Designing a minibinder against a bacterial lipocalin-like protein

The target is a bacterial lipocalin-like domain-containing protein, or possibly one domain of it. Its binding site consists mostly of loops, with contributions from strands and a short stretch of helix.

Target sequence: MKRMTCISFASAIFLSALLAPSTALADEGTKESNTKPEKMLIGAWRLKAAKTPGSPSGIGTRLKLFTGTHWCVIQPDPDSGNIVFQHGGHYSFDGTVLSETIDFAGESTSSLIGRTFKHKLKISKDSLEQIDPDGVFNETWVREKAAKSK

Starting binder, 94 residues: MSKFEELVELIEKLRHEQSPEFFEKILKELRKNLPELDKEEIKELIKVLSSIPVSSPFSGYYQKLYNVIVASYFDKRKKEDDKDDKDDKDDKKK

Predicted complex (target, then binder):
Amino acid sequence: MKRMTCISFASAIFLSALLAPSTALADEGTKESNTKPEKMLIGAWRLKAAKTPGSPSGIGTRLKLFTGTHWCVIQPDPDSGNIVFQHGGHYSFDGTVLSETIDFAGESTSSLIGRTFKHKLKISKDSLEQIDPDGVFNETWVREKAAKSK
Amino acid sequence: MSKFEELVELIEKLRHEQSPEFFEKILKELRKNLPELDKEEIKELIKVLSSIPVSSPFSGYYQKLYNVIVASYFDKRKKEDDKDDKDDKDDKKK
Repeated sequence: MKRMTCISFASAIFLSALLAPSTALADEGTKESNTKPEKMLIGAWRLKAAKTPGSPSGIGTRLKLFTGTHWCVIQPDPDSGNIVFQHGGHYSFDGTVLSETIDFAGESTSSLIGRTFKHKLKISKDSLEQIDPDGVFNETWVREKAAKSK
Repeated sequence: MSKFEELVELIEKLRHEQSPEFFEKILKELRKNLPELDKEEIKELIKVLSSIPVSSPFSGYYQKLYNVIVASYFDKRKKEDDKDDKDDKDDKKK
């Protein structure tokens, strides 16, 4: 009966690879002017609008991160700042369909571990639309601005 | 009264009663009865739950209910997609 075991979230602190040799490549002139849709997803996104936002709604507070291989979502309680849920795993994105697998989760979403969810996305530089064929999970996300530009 | 209508009534009571015990009661009933519902009924449950204001201490309990219903919705959608889209990749034999 007790399949709802509390699973401790192991901190997956992604050390940014400071090992990328900037001296090995000419940064100017090697960057393509086109960014492939598959790579546009990389970064941080904040929920802007949702048809079914849940409780708490998550609009304005839910954060989603994509690294190129891994993803996570974090929902704070807007009043307390405590984490309501957090989970993540690995993903693939072909420019149209995002496939998210949940490899780890906090207690409130631990039952989702092992599941894969597929979403159709329309992505641009700073905007992301999730389109649900049944219209239930239509969402808009905006790219989170870099906070450390002081 | 159908299983769906019973679940709607139970969820609607959250407008007036929120406690760990009541949330766990609803969660138990959802796990028992969601497999018997169709996709449209599950979509309606999502709408009903989404309309209910959350009390800050119970945000985690709400999220557990929401996740169970949403997972069931995606399970039903996957079954439909697998039946329909699995054969779209077949070449026309003639």

The binder's helix 4 lies across a hydrophobic patch formed by target L112, F117 and F137, bordered by the charged R115, D132 and D134. Binder helix 3 meets target D134 and V136, while the loop between these helices approaches the target's T52 to P56 loop. All structures and effects on binding here are computed estimates, untested by experiment.

1. S50T/D75T alters binder S50, which grazes target T52 and G54, and binder D75, which forms a salt bridge with target R115. Is this variant a weaker or stronger partner for the target? Prediction: weaker, it appears, so the starting design remains the running best. T50 rests against target P53, but T75 only brushes target L112 and R115. Losing the salt bridge is a plausible cause, though the two edits cannot be separated.

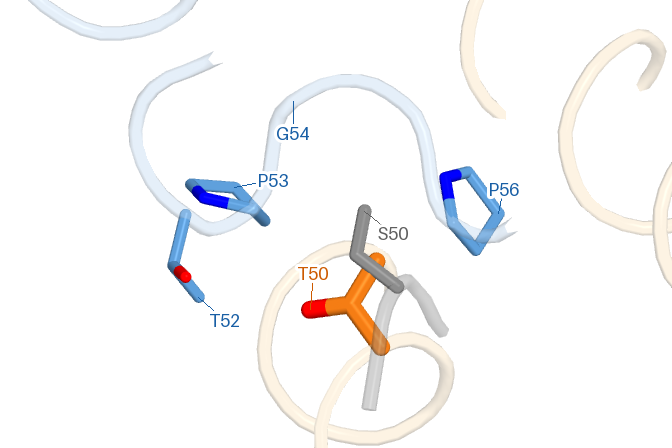
S50T beside target T52, P53 and G54, with the old side chain gray, the new one orange and target residues blue. The close-ups each come from a single predicted structure, whose polar contacts are dashed; the discussion ignores those that don't recur across predictions.

2. N67S/F74V shrinks two side chains on helix 4. Binder N67 hydrogen-bonds to the target's S108 backbone and touches T109 and L112; binder F74 lies against target F117, H119 and F137. What happens to binding? Prediction: it likely rises sharply, and this becomes the running best. S67 keeps the asparagine's contacts, V74 meets target R115 and F117, and binder V70 now reaches target L112 and F117. Together, the smaller residues may let the helix settle closer to the hydrophobic patch.

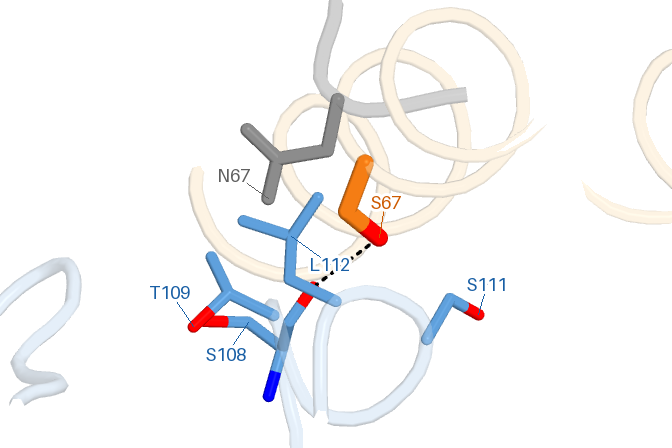
N67S with target S108, T109, S111 and L112.

3. Y62Q/V70L also changes helix 4. Binder Y62 touches target S55 and hydrogen-bonds to its backbone, while binder V70 sits on target L112, F117 and F137. Does this variant retain less affinity than the running best? Prediction: yes, far less, and both edits are dropped. Q62 has no lasting target contact, and L70 loses target L112. Either the missing hydrogen bond or a poorer hydrophobic fit could be responsible.

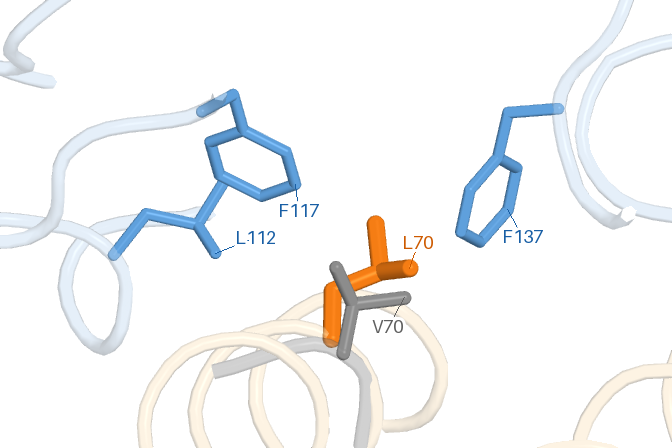
V70L with target L112, F117 and F137, the old binder overlaid on the new pose.

4. V70Y puts a large aromatic ring in place of the binder valine that touches target L112, F117 and F137. How would you characterise the binding outcome? Prediction: severely impaired binding, so valine stays. Y70 keeps only target F137, and binder V54 and Y62 no longer rest against target S55. Tyrosine is probably too bulky here, disturbing the fit farther along the interface.

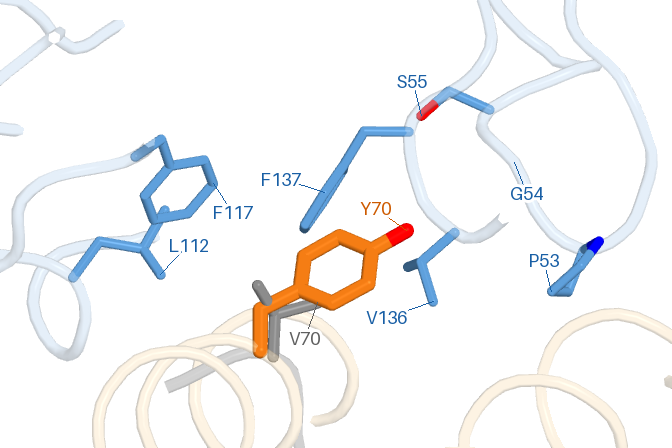
V70Y with target S55, L112, F117 and F137.

5. D75W replaces the helix 4 aspartate that pairs with target R115. What is the expected binding outcome? Prediction: probably much diminished binding, and the edit is discarded. W75 lies against target L112 and R115 and hydrogen-bonds to the S111 backbone, but the binder shifts, losing contacts with target S55 and V136. The ring's new interactions apparently cannot make up for the lost charge pair and the displacement.

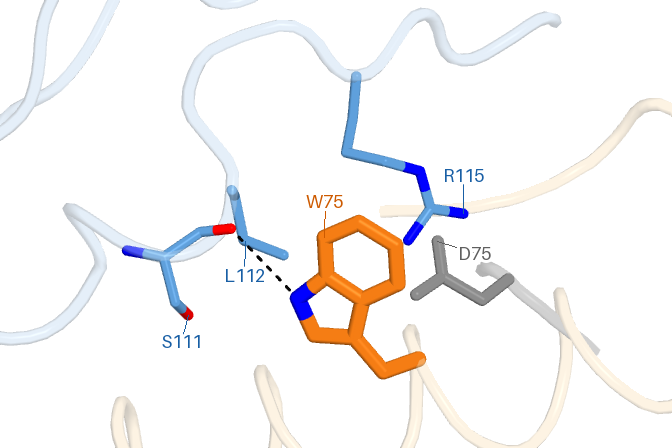
D75W with target S111, L112 and R115.

6. K92A trims a lysine near the binder's C-terminus that has no stable contact with the target. Does it strengthen or weaken the complex? Prediction: neither, so the running best stands. A92 also stays clear of the target, which likely explains why the change matters so little.

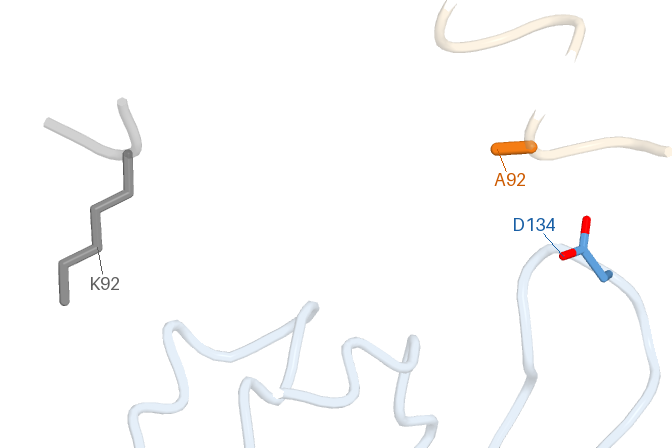
K92A with target D134, the old binder overlaid on the new pose.

7. R77W removes the helix 4 arginine that forms salt bridges with target D132 and D134. Is this variant a weaker or stronger partner? Prediction: weaker, it appears, and arginine is kept. W77 leans on target D134, and binder I46 picks up target T52. A neutral ring cannot balance the acidic loop's charge, which probably accounts for the decline.

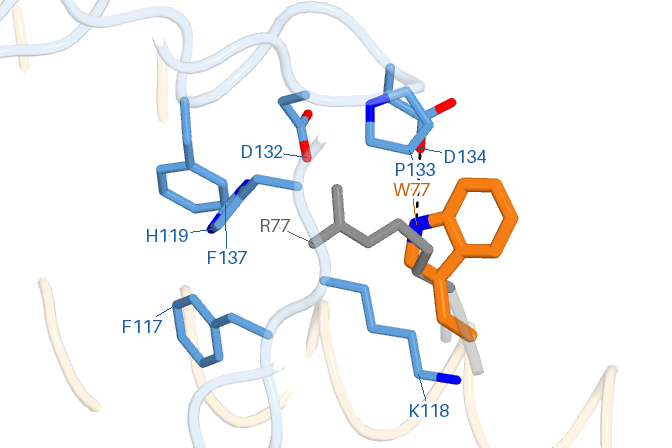
R77W with target D132, P133 and D134.

8. K47I/Q63R changes binder K47, on helix 3 and without a regular target partner, and binder Q63, on helix 4 against target F85 and S108. What happens to binding? Prediction: it likely stays put, and neither edit is carried forward. The binder shifts, with I47 skimming target T52. R63 touches target F85 and T109 but sits near the target's similarly charged R62. The edits may each be neutral, or they may offset one another.

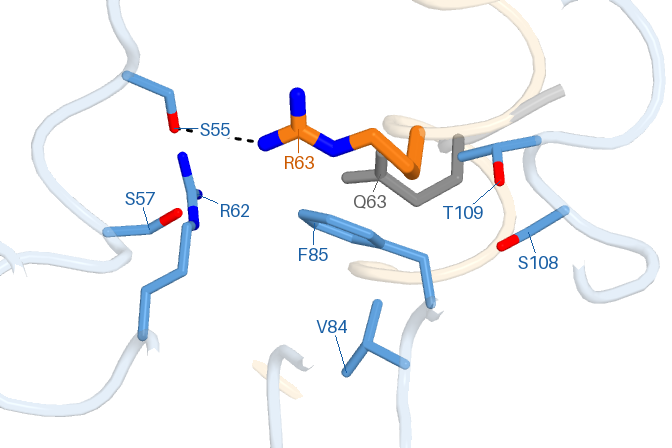
Q63R with target R62, F85, S108 and T109.

9. P53Q replaces a proline in the binder's loop that makes only glancing contact with target S55. Does this variant retain less affinity than the running best? Prediction: no, it retains about the same, and proline stays. Q53 meets target S55 just as lightly, suggesting that neither side chain contributes much.

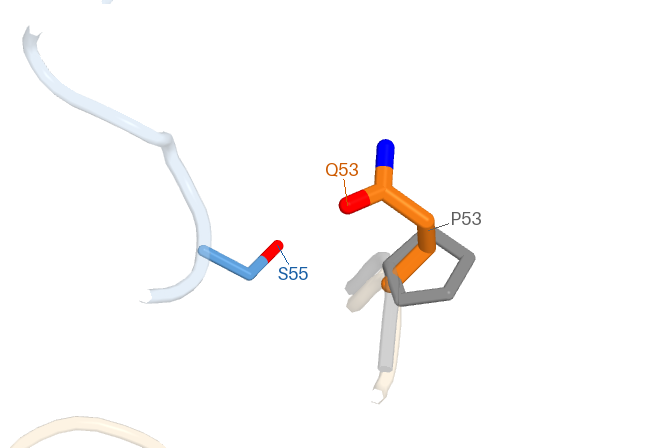
P53Q with target S55.

10. I46T/Y62K alters binder I46, on helix 3 against target V136, and binder Y62, hydrogen-bonded to the target's S55 backbone. How would you characterise the binding outcome? Prediction: greatly impaired binding, so the pair is set aside. Neither new residue holds a target contact, and as the binder shifts, its Y73 loses close contact with target D134 and V136. Giving up footholds on both helices probably unsettles the interface, though each edit's share is unknown.

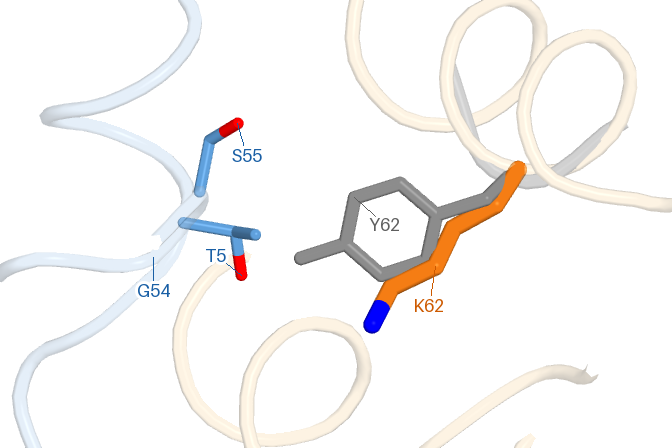
Y62K with target G54 and S55.

11. K47E reverses the charge of a helix 3 residue that has no persistent target contact. What is the expected binding outcome? Prediction: probably improved binding, making this the running best. E47 itself only grazes target T52, but binder I46 now touches that residue, and binder S50 hydrogen-bonds to the target's G54 backbone. Removing a positive charge near target K51 may help the helix approach this loop.

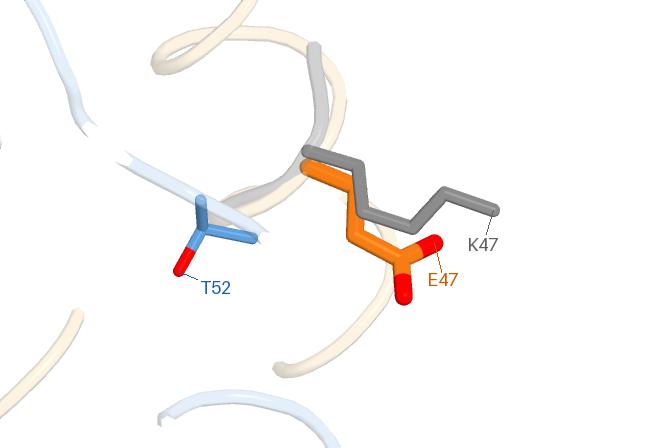
K47E with target T52.

12. S59R lengthens a small residue early in helix 4 that rests on target V84. Does it strengthen or weaken the complex? Prediction: it weakens it greatly, so serine stays. R59 reaches target P56 and forms salt bridges with target D77 and D79. However, binder I46 leaves target T52, and binder S50 and Q63 lose their hydrogen bonds to the target's G54 and S55 backbone. The new charge pairs seem to cost a more valuable fit along that loop.

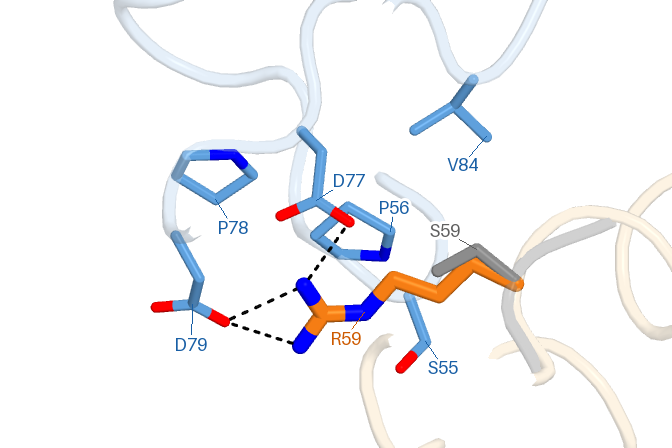
S59R with target P56, D77, D79 and V84.

13. Y62F removes just the hydroxyl from the binder tyrosine that touches target G54 and S55 and hydrogen-bonds to the S55 backbone. Is this variant a weaker or stronger partner? Prediction: weaker, it appears, and tyrosine is retained. F62 makes no sustained target contact, and binder S50 loses its bond to target G54. The hydroxyl likely tethers the ring to the loop, consistent with glutamine and lysine also losing contact here.

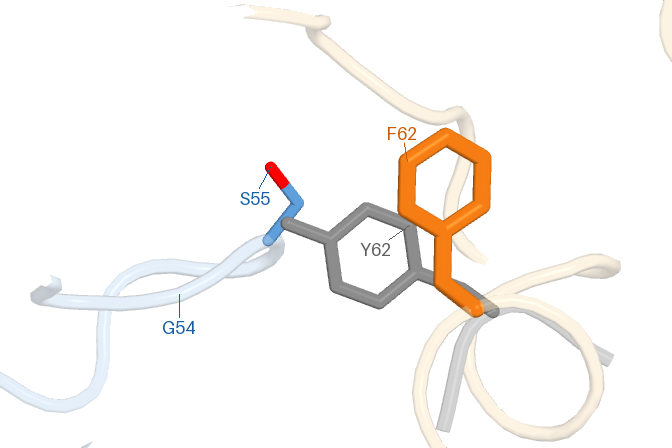
Y62F with target G54 and S55.

14. S51H enlarges a helix 3 serine that does not consistently reach the target. What happens to binding? Prediction: it likely stays put, as does the running best. H51 touches target P53, and binder S50 now bonds to the target's G54 backbone through its own backbone. An extra contact at the rim and an exchanged hydrogen bond apparently add little.

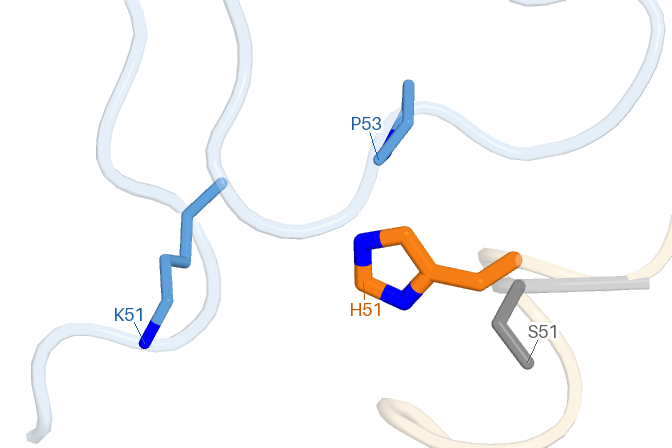
S51H with target K51 and P53.

15. E47Y replaces the binder glutamate that lightly touches target T52. Does this variant retain less affinity than the running best? Prediction: no, about the same, so glutamate stays. Y47 lies against target K51, T52 and V136, while binder K43, Q63 and Y73 give up contacts elsewhere. Since a neutral residue does as well, the gain in step 11 may owe more to removing lysine than to adding negative charge.

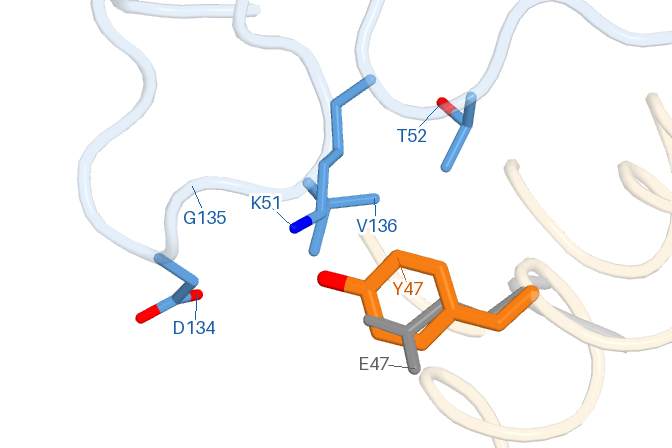
E47Y with target K51, T52 and V136.

16. K83A shortens a lysine in the highly charged end of helix 4, where it has no target partner. How would you characterise the binding outcome? Prediction: essentially unchanged binding, and the edit is not adopted. A83 finds no partner either, so the position is probably too remote to matter.

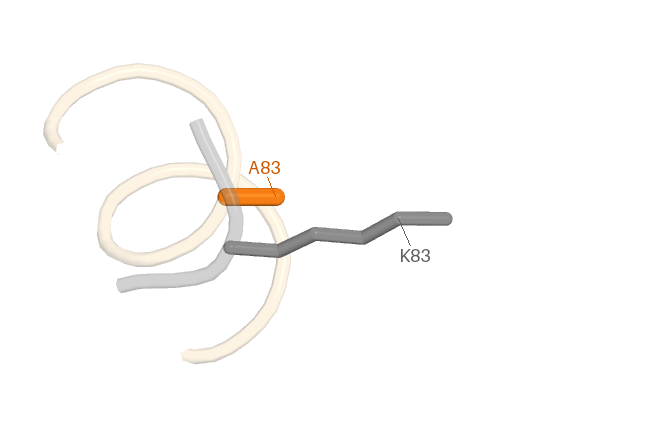
K83A, with no target residue near enough to be drawn.

17. K39R/K64F changes binder K39, on helix 3 and salt-bridged to target D134, and binder K64, on helix 4, which touches target S108 and shares a backbone hydrogen bond with it. What is the expected binding outcome? Prediction: probably diminished binding, so both lysines stay. R39 and F64 preserve the same interactions, and the contacts do not explain the decline.

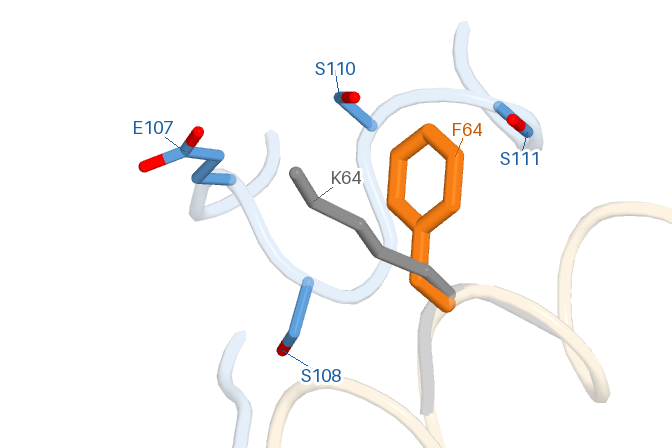
K64F with target E107, S108, S110 and S111.

The overall best design comes from step 11 and carries K47E/N67S/F74V. It is predicted to bind far better than the start, and its interface is modelled with confidence.

Final sequence: MSKFEELVELIEKLRHEQSPEFFEKILKELRKNLPELDKEEIKELIEVLSSIPVSSPFSGYYQKLYSVIVASYVDKRKKEDDKDDKDDKDDKKK

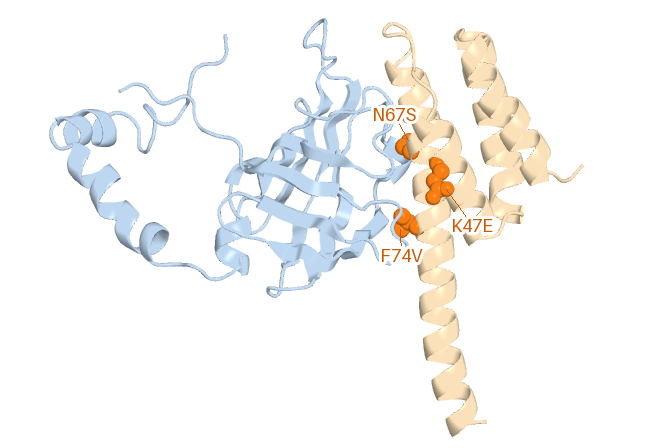
The final complex, with the target pale blue, the binder pale orange and side chains that differ from the start as orange spheres.

What does this target want from a binder? At the centre, the predictions favor compact side chains: binder V70 on target L112, F117 and F137, flanked by S67 and V74, whose benefit is seen only as a pair. Along the target's T52 to P56 loop, they favor hydrogen bonds to the backbone from binder S50, Y62, Q63 and Y66, with the most direct evidence for the Y62 hydroxyl. Nearby, binder I46 supplies hydrophobic contact, and glutamate or tyrosine is preferred to lysine at position 47.

Around the edge, the predictions favor complementary charges: binder D75 opposite target R115, binder R77 opposite target D132 and D134, and binder K39 beside target D134. They argue against large aromatic residues at binder positions 70, 75 and 77, arginine at 59, and losing the tyrosine at 62. Trimming the distant lysines offers no predicted gain, and new contacts seem to be worth little when they displace the existing fit.